Designing a minibinder against bacterial cytidine deaminase

The target was a bacterial cytidine deaminase, an enzyme that converts cytidine to uridine.

Target sequence: MTDFDKQALLDAASAARGSAYAPYSKFRVGAALLARDGRVFLGANVENAAYGSTICAERVALPAAVVAGARDFVALAVVGDGDGPVTPCGACRQVLFEFCPQLIVLAGGADGSSRRYLLGADLLPDGFGPIRLNEGQ

Starting binder, 70 residues: SRIRERYIKKDPQYAAVLAFYAGNFKRTGKESLIKLAVENAKQQFPQYSSEQILKNAKEFIKEKIEEDKQ

The site comprised the target's N-terminal loop (M1 to D5), an alanine-rich helix (A8 to S19) and neighboring strands (L34 to A44), offering hydrophobic surface, exposed backbone and some charge. The binder met it with its second and third helices. Every structure and outcome here was computed, and nothing was measured. Each mutant was made from, and compared with, the best design so far, called the reference.

1. Together, Q13S, N24S and L36S were predicted to destabilize the complex greatly. Binder Q13 had hydrogen-bonded to target S19 and the A15 backbone, N24 to the target's D5 backbone, and L36 had rested against target G38. The serines, probably too short, kept only glancing contacts or none.

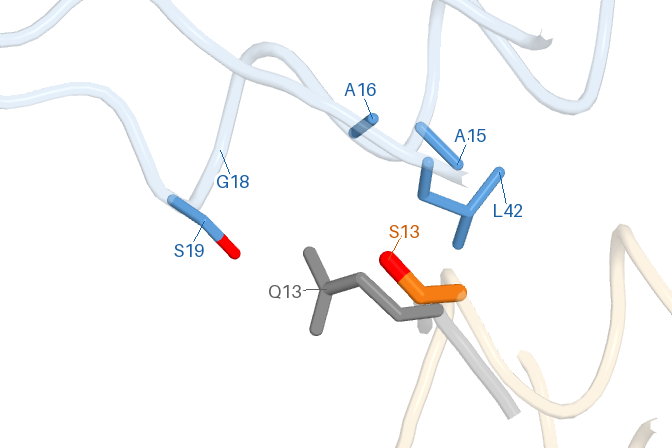
Binder Q13S near target A15, S19 and L42, with the old side chain gray, the new one orange and target residues blue. Only one of the repeated predictions is pictured each time, with dashes for its possible hydrogen bonds; the text counts only contacts that most of the models share.

2. With Q13F, V17I and R27K, predicted affinity rose, and this mutant became the reference. Binder F13 traded hydrogen bonds for packing across target A16, S19 and L42 to A44, a largely nonpolar patch suited to a ring. Binder I17 reached target V40 as well as L42, while K27 preserved the salt bridge to target D3. No single replacement could be credited.

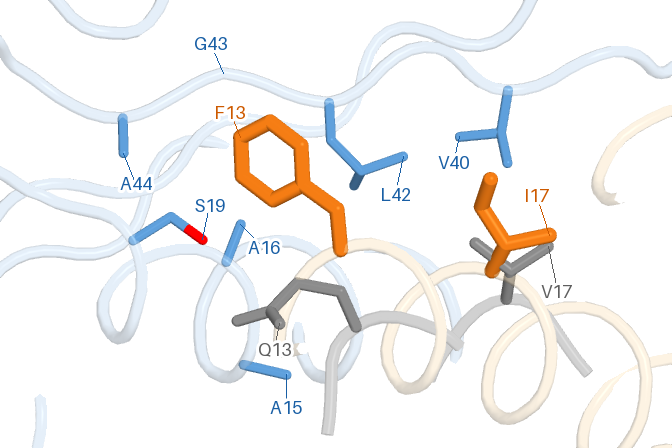
Binder Q13F and V17I beside target A16, S19, V40 and L42.

3. P12A was expected to hurt. The proline, in the binder's second helix, had sat against target G18, whereas alanine only brushed target A15 and S19. The ring may have fitted the space left by glycine's lack of a side chain.

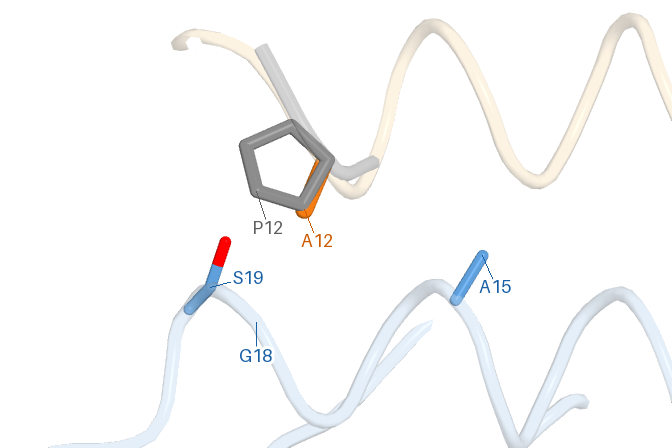
Binder P12A with target A15, G18 and S19.

4. Computed binding went down sharply with F13I. The binder could no longer be placed reliably, so its new contacts were unknown. A β-branched side chain was perhaps unable to span the target's helix and strand as the flat ring had.

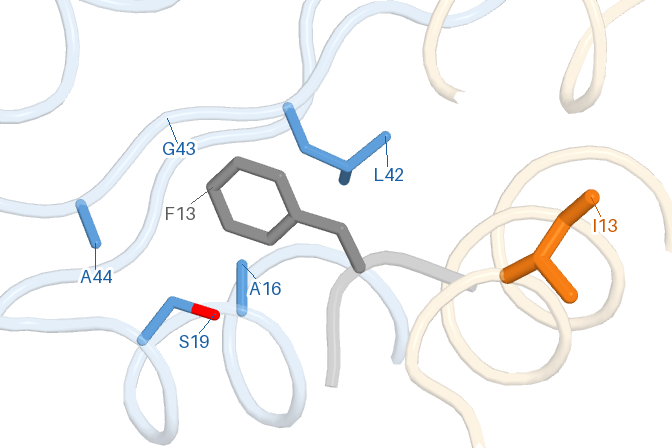
Binder F13I, overlaid on the reference pose, near target A16, S19 and L42.

5. The combination of I17L, F25Y and L33D was superior by the score and was carried forward. Binder L17 still lay against target V40 and L42, position 25 still had no lasting target contact, and position 33 still grazed target M1. These contacts did not explain the gain.

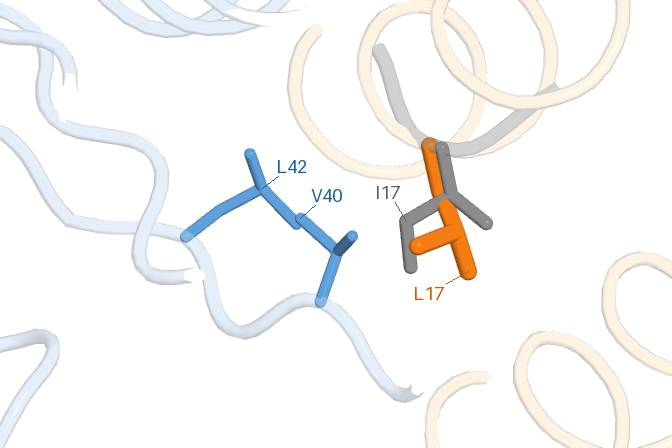
Binder I17L beside target V40 and L42.

6. Predicted affinity fell with the lone reversal L17I. Isoleucine retained target L42 but lost V40, and binder P12 and A16 lost their packing against target G18 and L42, respectively. Leucine's shape apparently seated the helix better in this background.

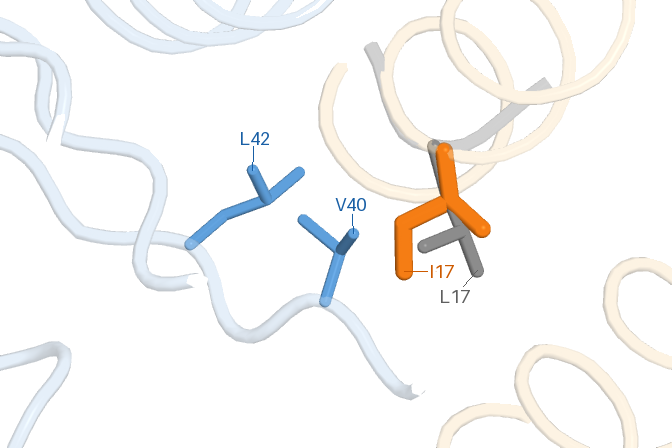
Binder L17I beside target V40 and L42.

7. F20N, G23V and T28Y were expected to hurt badly, and no dependable binding arrangement emerged. Binder F20 had nestled among target M1, A8, L9, L34 and V40, a hydrophobic cluster ill suited to asparagine. Added bulk at binder positions 23 and 28, previously marginal contacts, may also have mattered.

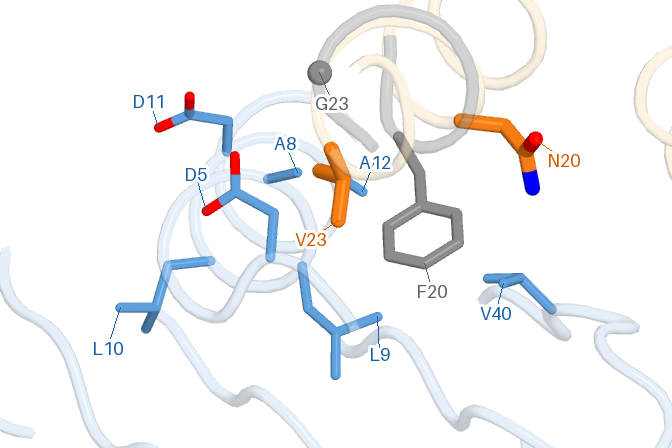
Binder F20N and G23V, overlaid on the reference pose, near target D5, A8, L9 and V40.

8. The mutant carrying F20R, Q43W and Q44W was far inferior by the score, and its placement was uncertain. Arginine would have brought charge into the same hydrophobic cluster. The tryptophans might also have crowded the target strand, where binder Q43 had skimmed R39 and Q44 had hydrogen-bonded to the V40 backbone.

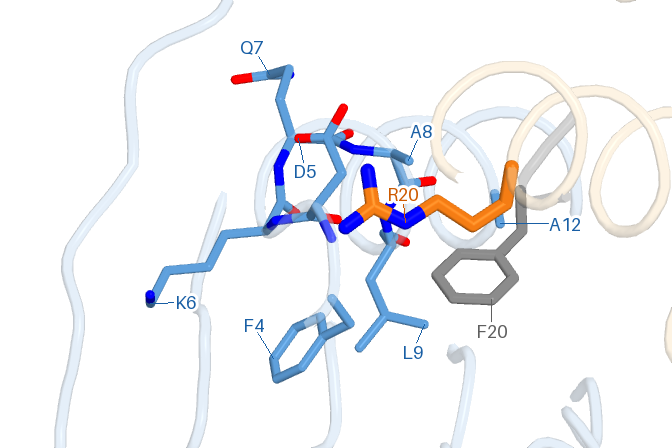
Binder F20R, overlaid on the reference pose, near target F4, A8 and L9.

9. L17I, K27R and N56D sent computed binding steeply down. Binder I17 again lost target V40, and F13 slipped off target A44. However, binder R27 kept lysine's contacts with target D3, F4 and D5, and position 56 stayed outside the interface, so the contacts only partly explained so large a drop.

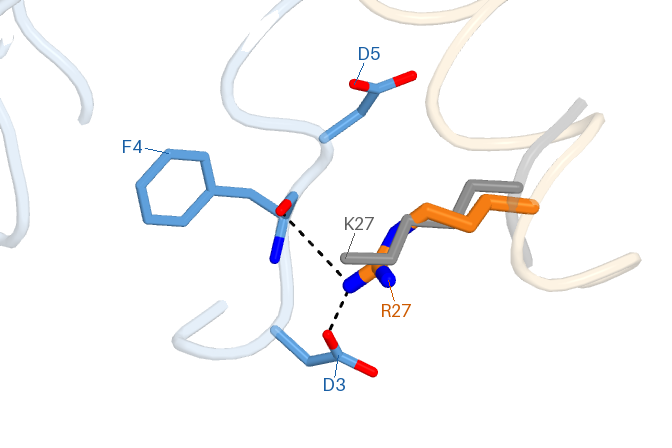
Binder K27R with target D3, F4 and D5.

10. G23N, K27W and L36N were predicted to destabilize the complex severely, leaving no trustworthy model of the interface. Tryptophan could not replace lysine's salt bridge to target D3, which was one plausible cause. Binder G23 and L36 had made only faint contacts, but their replacements could have contributed.

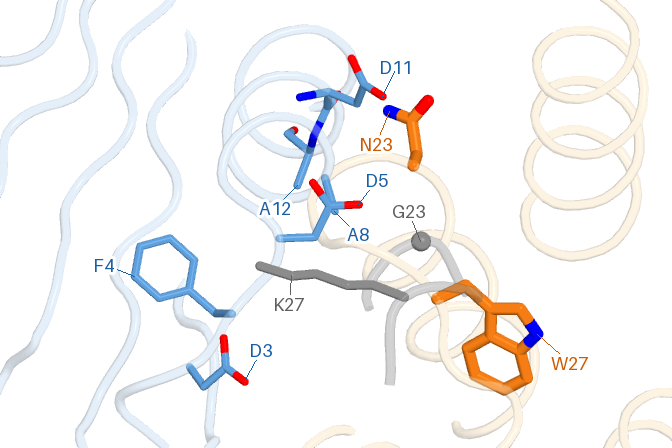
Binder K27W and G23N, overlaid on the reference pose, near target D3, D5 and A8.

11. N24I alone lowered predicted affinity greatly. Asparagine had leaned on target F4 and hydrogen-bonded to the D5 backbone, whereas isoleucine merely grazed target M1 and D5. Binder L17 and F20 also lost some packing, suggesting that the polar anchor had helped position the whole helix.

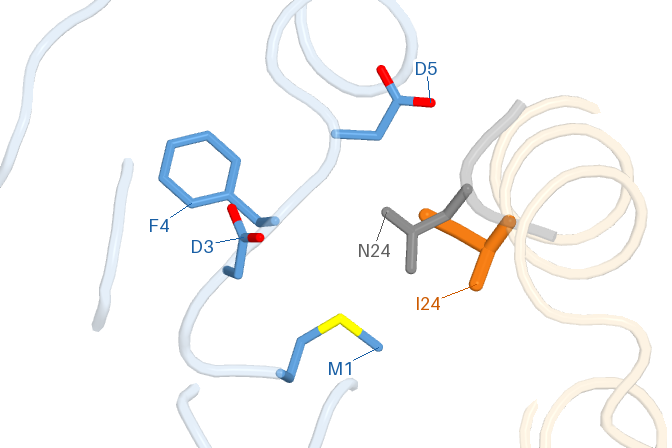
Binder N24I with target M1, F4 and D5.

12. P12K, A16I and L17Q together proved much inferior by the score, with no reliable docking. Binder P12 had covered target G18 and S19, and binder A16 had fitted against target A12, A15, A16 and L42. Larger side chains may have clashed there, while glutamine offered a polar group to the target's hydrophobic V40 and L42.

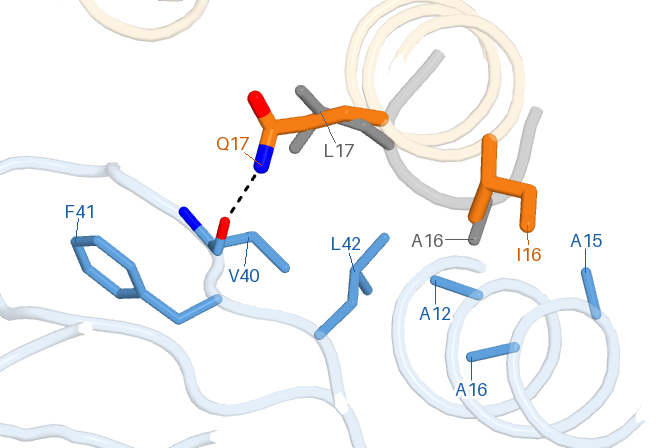
Binder A16I and L17Q near target A12, A15, V40 and L42.

13. Computed binding dropped heavily with F20L, D33I and N40D, and the binder's position was unresolved. Leucine may have underfilled the space occupied by binder F20. Aspartate lacked the amide with which binder N40 had bonded to the target's V40 backbone, and binder D33 had been only peripheral. The effects could not be separated.

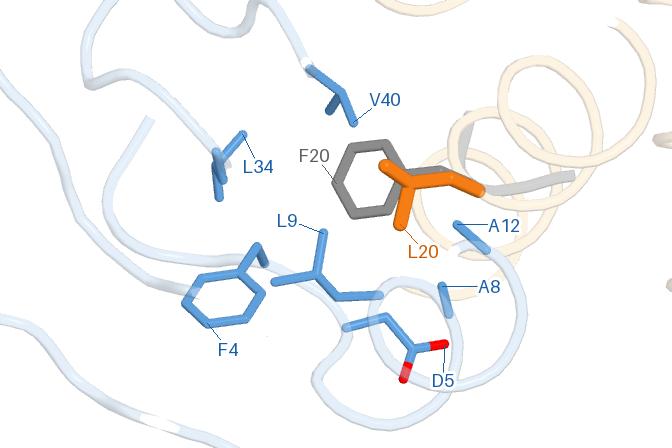
Binder F20L, overlaid on the reference pose, near target A8, L9, L34 and V40.

14. F13S was expected to hurt greatly. Serine formed a hydrogen bond to the target's A15 backbone but gave up the ring's broad packing, and binder P12, A16 and L17 also lost contacts. New interactions from binder Y21, Q44 and F45 apparently could not compensate.

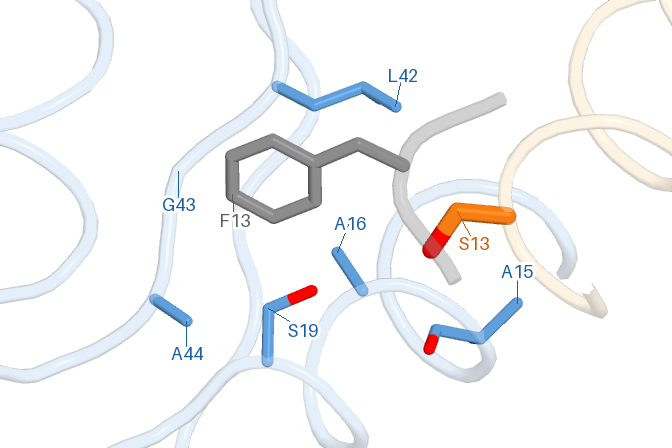
Binder F13S with target A15, S19 and L42.

15. Predicted affinity also fell with F13M, though less than with serine. Methionine covered much of the ring's patch but missed target A44, and binder L17 lost its hold on target L42. A flexible hydrophobic chain seemed only a partial substitute.

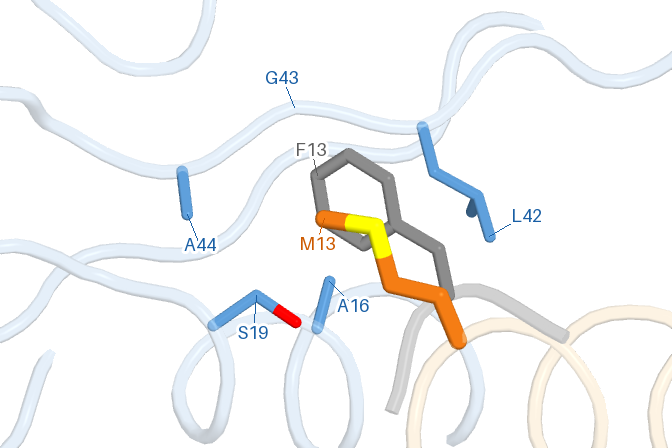
Binder F13M with target A16, S19, L42 and A44.

16. A19M was predicted to stabilize the complex and was kept. Alanine had made no lasting target contact, whereas methionine reached target D11 and A15. Its length probably extended the interface along the target helix.

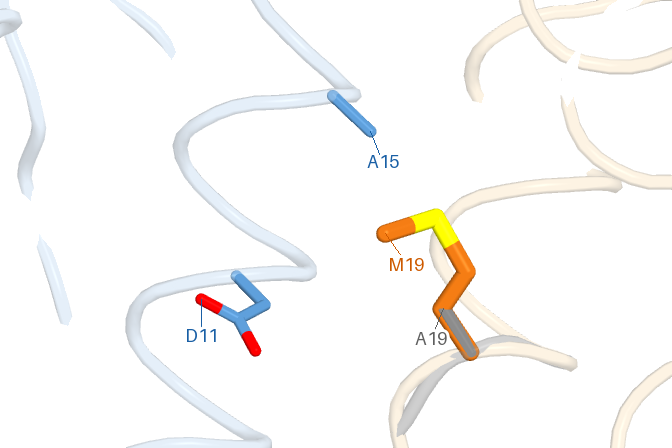
Binder A19M beside target D11 and A15.

Mutant 16 was the best overall, with predicted binding far above that of the start. It carried Q13F, V17L, A19M, F25Y, R27K and L33D.

Final binder: SRIRERYIKKDPFYAALLMFYAGNYKKTGKESDIKLAVENAKQQFPQYSSEQILKNAKEFIKEKIEEDKQ

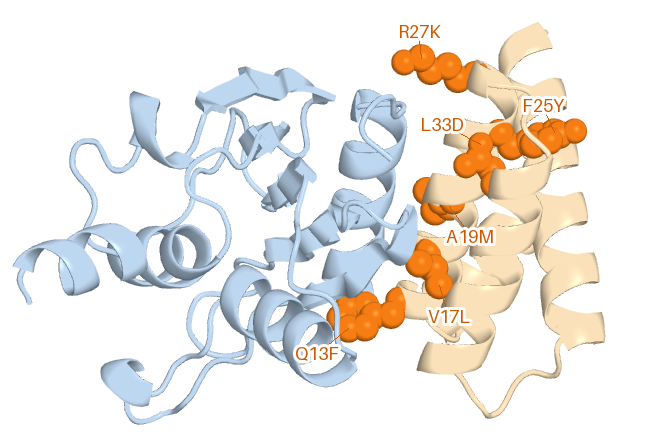
The whole final complex, with the target pale blue, the binder pale orange and side chains that differ from the start as orange spheres.

The predictions favored a hydrophobic face on the binder's second helix: phenylalanine at 13 and 20, leucine at 17, proline at 12, a small residue at 16 and methionine at 19. Polar anchors flanked it, with binder N24 and a positive charge at 27 holding the target's N-terminal loop, and binder Y21, N40 and Q44 bonding to strand backbone. Single replacements supported the choices at 12, 13, 17, 19 and 24; the rest were inferred from contacts or combined replacements. The predictions argued against β-branching at 13 or 17, polar or charged groups in the hydrophobic center, and removing the amides that bonded to the target's backbone.